# Reading a minibinder's interface with a bacterial UPF0102 protein

A lone tryptophan marks the binding site on the bacterial UPF0102 protein A3G24_03390. It sits on a β-strand, beside a helix bearing leucine, alanine and phenylalanine.

Target sequence: MNRRGEAAESLAAAFLQARGLTVTERNYRCRFGEIDIVARDGATLVFVEVRRRKSDAFGGPAESITAAKRAKIIRAARHYLSRRRSAPPCRFDAVLIHGEPPRIEWIRNAFGE

Starting binder, 78 residues: MAKKKERERERVSDKELIKLFLFAVKYARDEFKKSDNPDEKEEIKEEMKYLMDQIFSLLEEEEREEEESRRRRRRRRR

Folding the sequences together gives this model.
């Protein structure tokens, strides 16, 4: 039983840090939705959705984040931003993790605006 | 291009996976030290065990591939 999910979030956070981002928060939850990882890429806030699949297949419908899920992430991001003194530029990324051993794909600007 | 951000996709190579798993273990250890929640600490420990198992599995796979490559080169030198 893993309440933080599988090791997927830890792997995604480590990957993002290896790529130069600073992970500031994980598992942000509010009444509107959830954000798996909040990170900074320089001055830009990055809201990251982590997706884990056991199969080795990349792409396809499972890779796509549904419109309903995107709306929840965006609402949660707006709530996160409302608690800050300023609203920096932001974007929404996805980290896709597939297979055993896990393979990683990073999609910058996966959705949003 | 300034306001419209382009979608960019990057895949981590197999060569980089072991390094990345090592970074993931270090990150998990830091989270373990920060946590005051015993249930969260136990979950982080399970994550670290999983990551270490993946590292060992990848090291074994890398060793087998390297040995196979050496055997191919020896056969071709004739």
């Amino acid at each position: 039983m893993n309440r933080r999910g599988e090791a997927a979030e830890s792997l995604a956070a480590a990957f993002l840090q290896a790529r130069g981002l600073t992970v500031t928060e994980r598992n942000y939850r509010c009444r509107f939705g959830e954000i798996d990882i909040v990170a900074r890429d320089g001055a830009t806030l990055v809201f990251v959705e982590v997706r884990r699949r056991k199969s080795d297949a990349f792409g396809g419908p499972a890779e796509s984040i549904t419109a309903a899920k995107r709306a929840k992430i965006i609402r949660a991001a707006r709530h996160y931003l409302s608690r800050r003194r300023s609203a920096p530029p932001c974007r929404f990324d996805a980290v896709l993790i597939h297979g055993e051993p896990p393979r990683i794909e990073w999609i910058r600007n996966a959705f949003g605006e | 291009m300034a306001k419209k951000k382009e979608r960019e996709r990057e895949r981590v190579s197999d060569k980089e996976l072991i390094k990345l798993f090592l970074f993931a273990v270090k990150y998990a250890r830091d989270e373990f030290k920060k946590s005051d929640n015993p249930d969260e600490k136990e979950e982080i420990k399970e994550e670290m065990k999983y990551l270490m198992d993946q590292i060992f599995s990848l090291l074994e796979e890398e060793e087998r591939e390297e040995e196979e490559s050496r055997r191919r080169r020896r056969r071709r030198r004739r």

All structures and binding outcomes here are computed predictions, with nothing measured at the bench.

In the starting model, a short binder strand pairs with the target strand carrying that tryptophan, Trp106. The binder's first helix lies against the target helix around Leu11 to Arg19, while its second reaches the target's N-terminal end and the loop at Pro101 and Pro102. The starting design is the first running best.

## 1. D14A/Y50E

Q: What happens with D14A/Y50E, one edit in each binder helix?

A: The calculation disfavors it. Binder Asp14 forms a salt bridge with target Arg103, and binder Tyr50 rests on target Ala7 while hydrogen bonding to Glu100. The variant cannot be placed reliably, so any reason is an inference: alanine gives up a charge pair, and glutamate may repel Glu100.

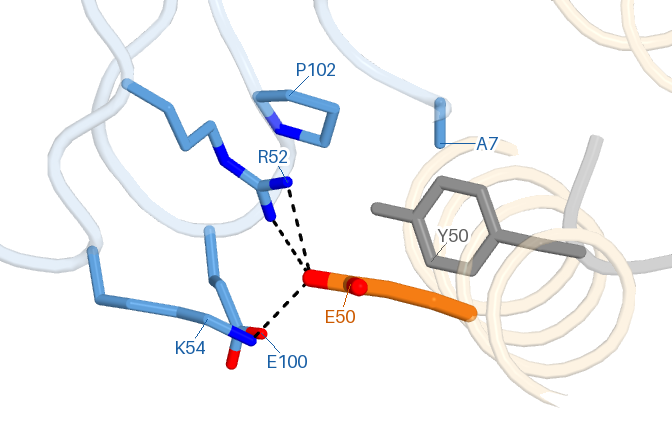
Y50E near target Ala7, Glu100 and Pro102, with the old side chain gray, the new one orange and target residues blue. The close-ups each come from a single predicted structure, whose polar contacts are dashed; the text goes by what most predictions agree on, which may be fewer bonds.

## 2. E16I/L51Y

Q: How does E16I/L51Y compare with the running best?

A: It is strongly disfavored. Glu16, on the binder's first helix, pairs with target Arg19, which isoleucine has no charge to do. Leu51, on the second, has no lasting target contact, though a bulkier tyrosine might disturb nearby packing. No dependable model of the complex emerges to test either idea.

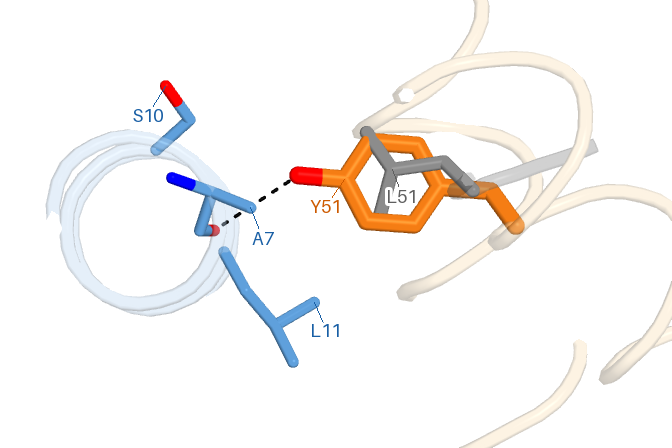
L51Y with target Ala7, Ser10 and Leu11.

## 3. L20M/E40M

Q: What do two methionines, L20M/E40M, do to the prediction?

A: The pair is disfavored. Leu20, on the binder's first helix, nestles among target Leu11, Ala14, Phe15 and Ile104, whereas Glu40, on the second, makes no regular contact. A flexible methionine may fill that hydrophobic patch less neatly than branched leucine, but the variant's position is uncertain.

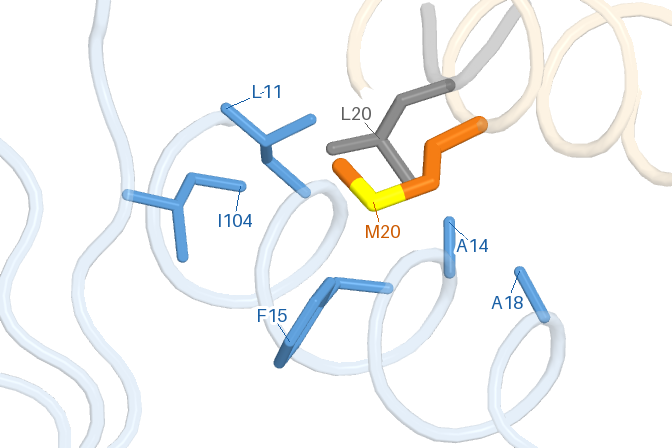
L20M among target Leu11, Ala14, Phe15 and Ile104.

## 4. R7W/F21K

Q: Suppose one aromatic ring arrives and another leaves, as in R7W/F21K. What follows?

A: The calculation strongly disfavors this variant and finds no convincing arrangement for it. Binder Arg7, in a loop, leans on target Ile107 and hydrogen bonds to the backbone of Ala110. Binder Phe21 covers target Leu11 and Pro102. Lysine would bring charge to that nonpolar surface, a plausible cost, although the tryptophan may also contribute.

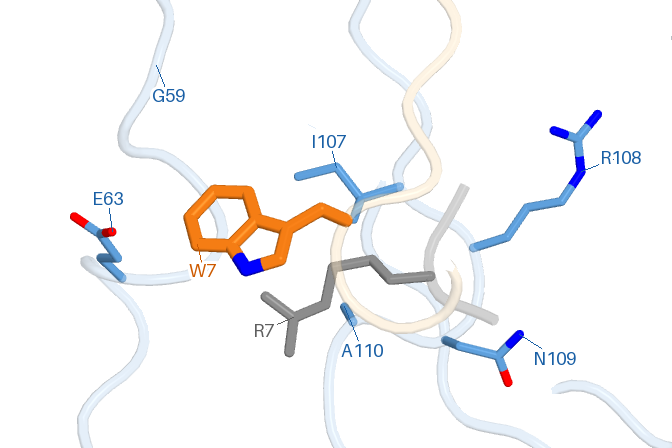
R7W beside target Glu63, Ile107 and Ala110.

## 5. E10Q/Y27L

Q: How does E10Q/Y27L, in the binder's strand and first helix, fare?

A: It comes out about level and is not kept. Binder Gln10 replaces glutamate's salt bridge to target Arg19 with a hydrogen bond and preserves the backbone pairing with Trp106. Binder Leu27 touches target Ala14 and Gln17, where tyrosine touched Ala13 and Gln17. The salt bridge to target Glu63 passes from binder Arg9 to Arg7. These exchanges seem to balance.

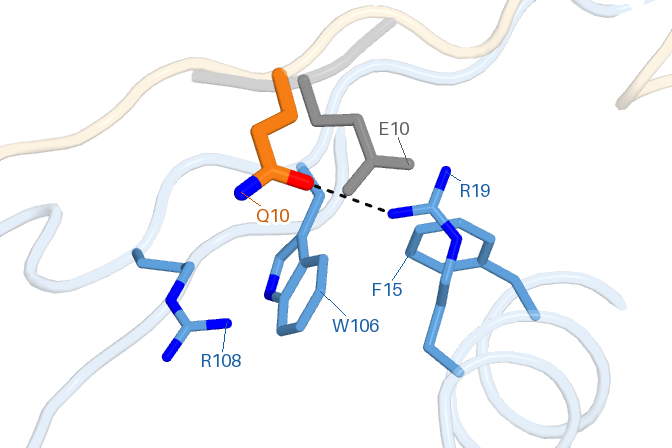
E10Q with target Phe15, Arg19 and Trp106.

## 6. L20W/E47V

Q: What should we expect from L20W/E47V?

A: It is disfavored, and its new contacts cannot be read with confidence. Tryptophan may be too large for binder Leu20's place against target Leu11, Ala14 and Phe15. On the binder's second helix, valine cannot reproduce Glu47's salt bridge to target Arg4 or its hydrogen bond to Ser10. Either could explain the result.

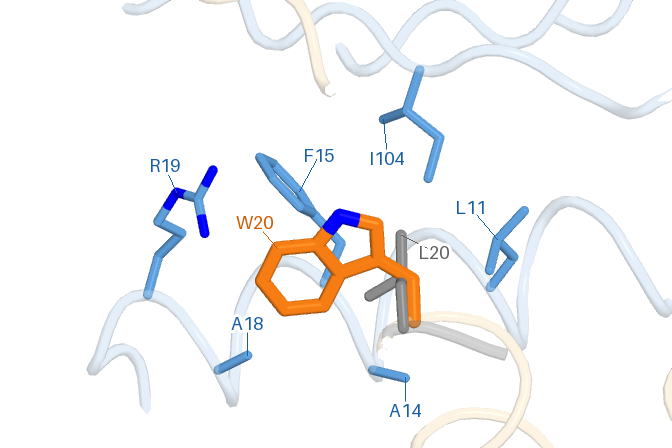
L20W among target Leu11, Ala14, Phe15 and Ile104.

## 7. K5T/E43A

Q: Does removing two charges with K5T/E43A matter?

A: The calculation is about indifferent, so the running best stays. Binder Lys5, in a loop, hydrogen bonds to the backbone of target Cys90 and lies against Asn109; threonine only grazes Asn109. On the binder's second helix, Ala43 loses glutamate's contact with target Arg3. These outlying contacts appear dispensable in this combination.

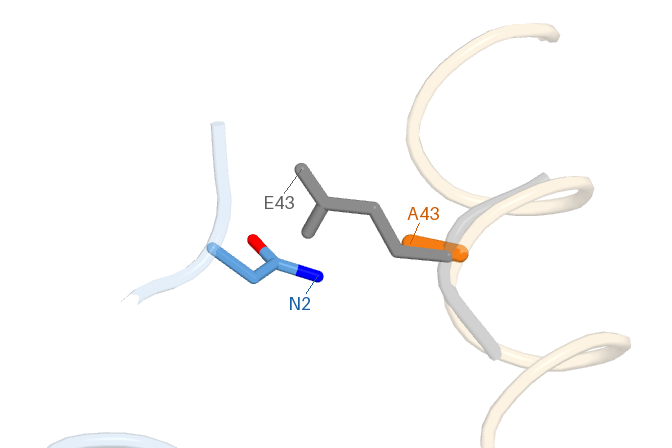
E43A near target Asn2, with the old binder superimposed on the new pose.

## 8. E16A/Y27H

Q: Both edits in E16A/Y27H lie on the binder's first helix. Which way does the prediction go?

A: The variant is disfavored, with no trustworthy placement. Alanine cannot keep binder Glu16's salt bridge to target Arg19, and histidine offers target Ala13 and Gln17 a smaller, more polar ring than tyrosine. Together with variant 2, this hints that Glu16 matters, though neither isolates it.

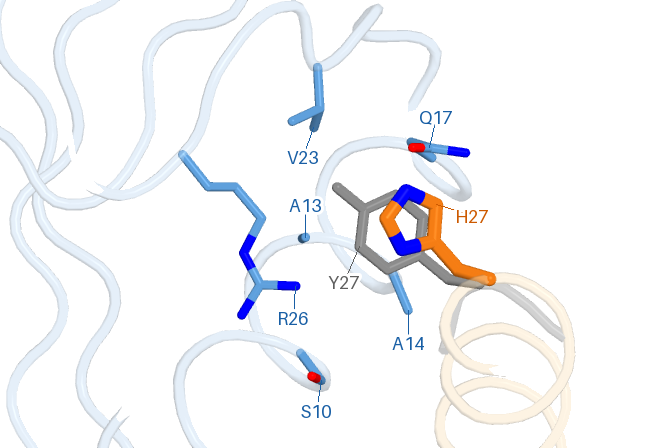
Y27H near target Ala13, Ala14 and Gln17, with the variant superimposed on the earlier design's pose.

## 9. L17F/L51I

Q: What if two leucines become other hydrophobic residues, in L17F/L51I?

A: The calculation disfavors the exchange. Leu17, on the binder's first helix, lies against target Arg103, where a rigid ring may fit poorly. At binder position 51, β-branched isoleucine suits a helix less well than leucine. The modelled complex is too uncertain to decide between these explanations.

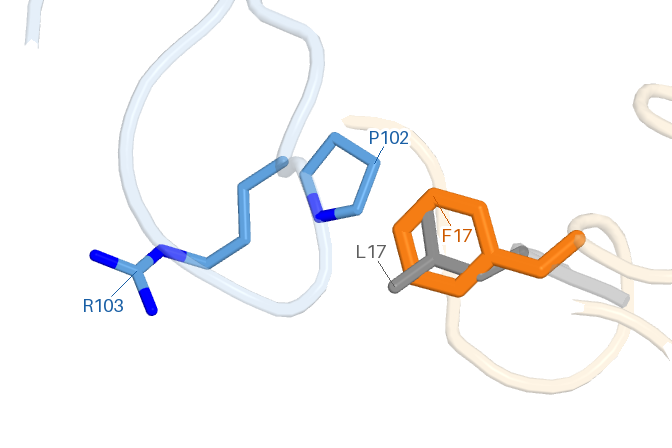
L17F beside target Pro102 and Arg103.

## 10. R7I/E8Y

Q: How about R7I/E8Y, where the binder's loop meets its strand?

A: It is neither favored nor disfavored, and is set aside. Binder Ile7 only brushes target Ile107, Arg108 and Asn109, losing arginine's hydrogen bond to Ala110. Binder Tyr8 gives up the salt bridge to target Arg108 but still lies against it and pairs with its backbone. Position 8 apparently can do without a charge.

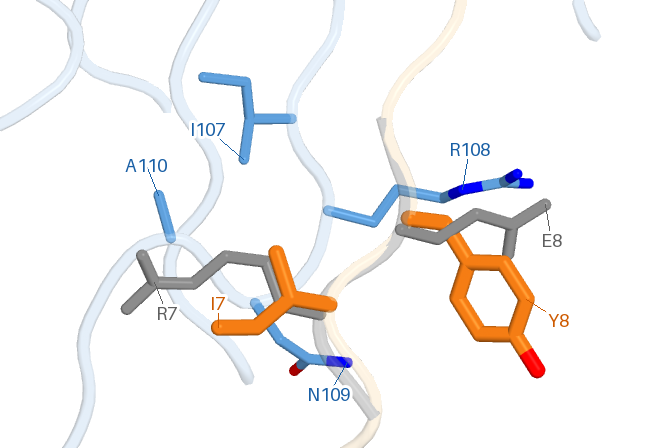
R7I/E8Y along target Ile107, Arg108, Asn109 and Ala110.

## 11. R9K/Y50L

Q: What is the effect of R9K/Y50L?

A: This pair is disfavored, and no clear bound arrangement is predicted. Arg9, on the binder's strand, bridges to target Glu63 and Glu105 and lies over Ile107. Lysine keeps the charge but may not span both acids as arginine's broad tip does. Binder Leu50 also lacks the hydroxyl that tyrosine offers target Glu100.

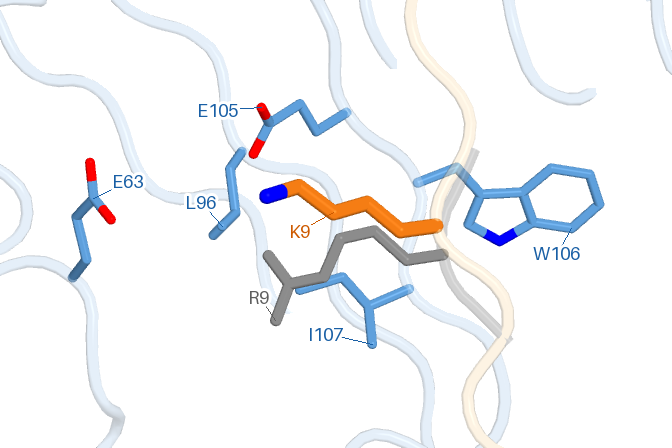
R9K with target Glu63, Glu105 and Ile107.

## 12. K5T/E10Q

Q: K5T/E10Q combines edits from variants 7 and 5. How do they behave together?

A: Together they are disfavored, although each appeared in a neutral variant. Losing binder Lys5's bond to target Cys90 and binder Glu10's salt bridge to target Arg19 may loosen both ends of the paired segment at once. Without a reliable structure, that remains conjecture.

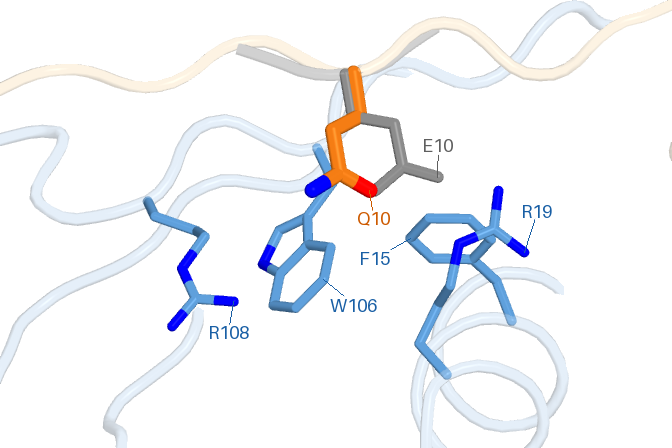
E10Q beside target Arg19, Trp106 and Arg108.

## 13. E10R/E43P

Q: Where does E10R/E43P land?

A: It is disfavored by the calculation, which leaves its docking unresolved. Arginine at binder position 10 would face target Arg19 with a like charge, while proline at 43 removes a backbone hydrogen bond donor from the second helix. Repulsion and helix distortion are both plausible.

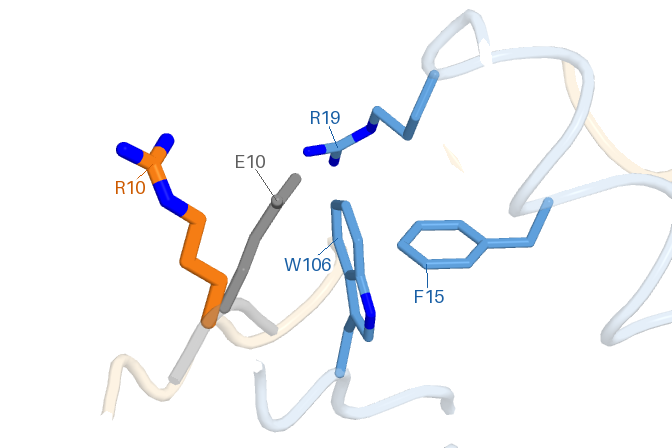
E10R with target Phe15, Arg19 and Trp106.

## 14. E8A/F21V

Q: What comes of two smaller side chains, E8A/F21V?

A: The result is roughly a tie, and the starting design remains the running best. Binder Ala8 loses the salt bridge to target Arg108 but retains packing and backbone pairing. Binder Val21 still reaches target Leu11, though no longer Pro102, and binder Glu61 gains a salt bridge to target Arg103. Position 21 seems to tolerate a smaller nonpolar residue.

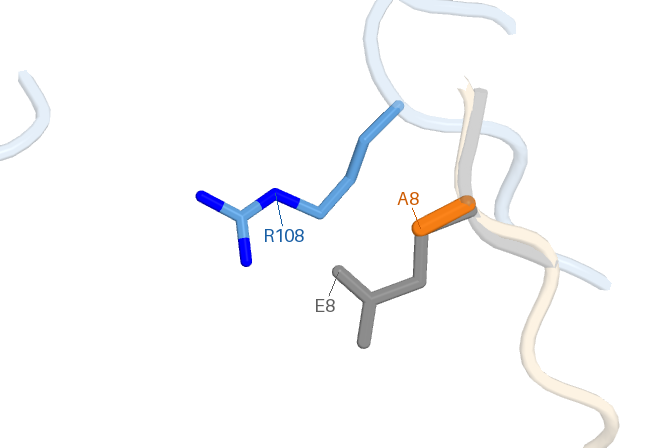
E8A beside target Arg108.

## 15. E8V/A24M

Q: What does the calculation make of E8V/A24M?

A: It is strongly favored and becomes the running best. On the binder's first helix, Ala24 hardly reaches target Leu11 and Ala14, whereas methionine settles against both, probably filling spare hydrophobic space. Binder Val8 keeps the packing and backbone bond with target Arg108, without the salt bridge, and its β-branched shape suits a strand. Either edit or both may be responsible.

The surrounding contacts shift too. Binder Ser57 now meets target Pro101, and binder Glu61 pairs with target Arg103. Meanwhile, binder Arg9 and Tyr27 stop packing against target Glu105 and Gln17 respectively, and binder Glu47 loses its hydrogen bond to target Ser10.

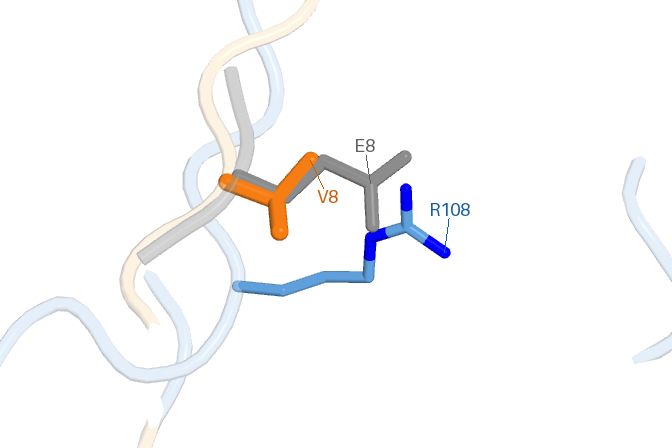
E8V beside target Arg108.

## 16. E10L/R11L

Q: With E8V/A24M carried forward, how does E10L/R11L in the strand fare?

A: It is strongly disfavored. Binder Leu10 keeps the backbone pairing with target Trp106 and adds packing there, but the salt bridge to Arg19 is gone. Binder Leu11 touches target Glu105, as arginine does in the running best. Binder Lys5 also leaves target Asn109, and binder Arg9 loses its bridge to target Glu63. Nonpolar contact seems a poor substitute for charge pairing here.

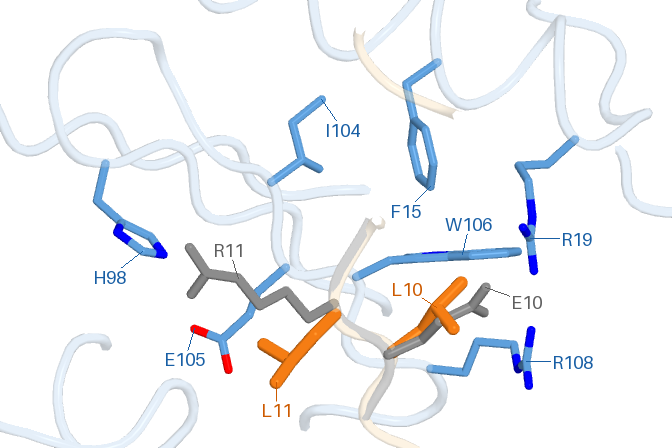
E10L/R11L with target Arg19, Glu105 and Trp106.

## 17. E16D/L20Y

Q: One side chain shortens and another grows in E16D/L20Y. What results?

A: The calculation strongly disfavors it and gives no credible placement. Aspartate keeps binder Glu16's charge but may fall short of target Arg19. Tyrosine brings bulk and a hydroxyl to binder Leu20's seat on target Leu11, Ala14 and Phe15. Methionine, tryptophan and tyrosine at 20 all occur in disfavored variants, suggesting a preference for leucine, though each comes with another edit.

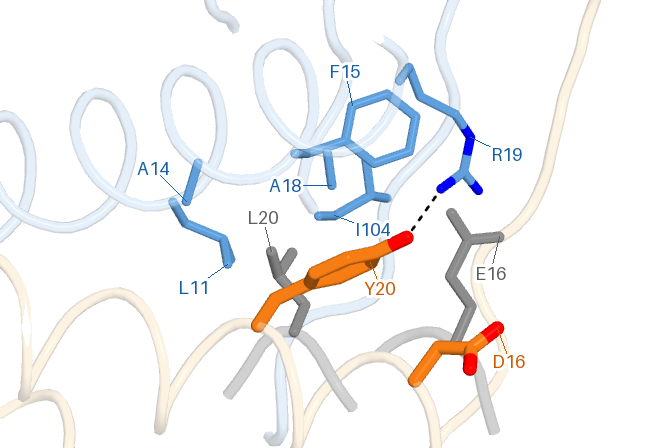
E16D/L20Y near target Leu11, Ala14, Phe15 and Arg19.

## 18. L17M/Y27R

Q: How does L17M/Y27R, on the binder's first helix, compare?

A: It is favored and becomes the running best. Binder Met17 lies against target Arg103 and Ile104, as leucine did, and may adapt more easily than the phenylalanine of variant 9. Binder Tyr27 had no stable contact left, whereas Arg27 hydrogen bonds to target Gln17. Packing against target Glu105 moves from binder Arg11 to Arg9. The new hydrogen bond may help, but the two edits are not tested separately.

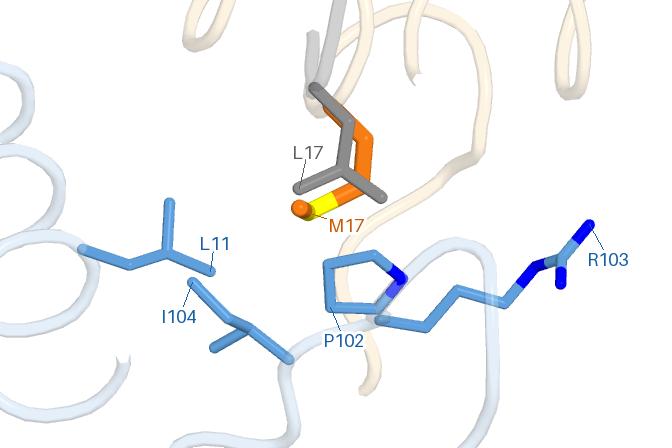
L17M with target Leu11, Pro102, Arg103 and Ile104.

## What this target wants

The overall best design carries E8V/L17M/A24M/Y27R. The calculation strongly favors it over the start and predicts its interface with confidence.

Final sequence: MAKKKERVRERVSDKEMIKLFLFMVKRARDEFKKSDNPDEKEEIKEEMKYLMDQIFSLLEEEEREEEESRRRRRRRRR

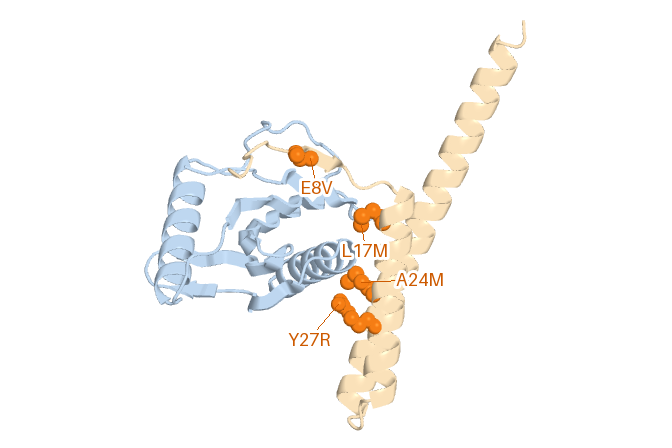
The whole final complex, with the target pale blue, the binder pale orange and side chains that differ from the start as orange spheres.

Because the edits come in pairs, preferences at single positions are inferences. The predictions favor a binder whose backbone at positions 8, 10 and 12 pairs with target Arg108, Trp106 and Ile104. Binder position 8 needs no charge and takes valine well. Arginine at 9 and glutamate at 10 complement target Glu105 and Arg19.

On the binder's first helix, the predictions favor a nonpolar face of Leu20, Phe21 and Met24 over target Leu11, Ala14 and Phe15, with flexible Met17 against target Arg103 and Ile104. Polar partners surround it: binder Asp14 and Glu61 for target Arg103, binder Glu16 for target Arg19, and binder Arg27 for target Gln17. Binder Gln54, Ser57 and Leu58 cover the target's Pro101 and Pro102.

The predictions disfavor variants that put aromatic rings at binder positions 17 or 20, lysine at 21, or proline in the second helix, as well as those that replace Glu16 or Tyr50, or leave position 10 without a partner for target Arg19.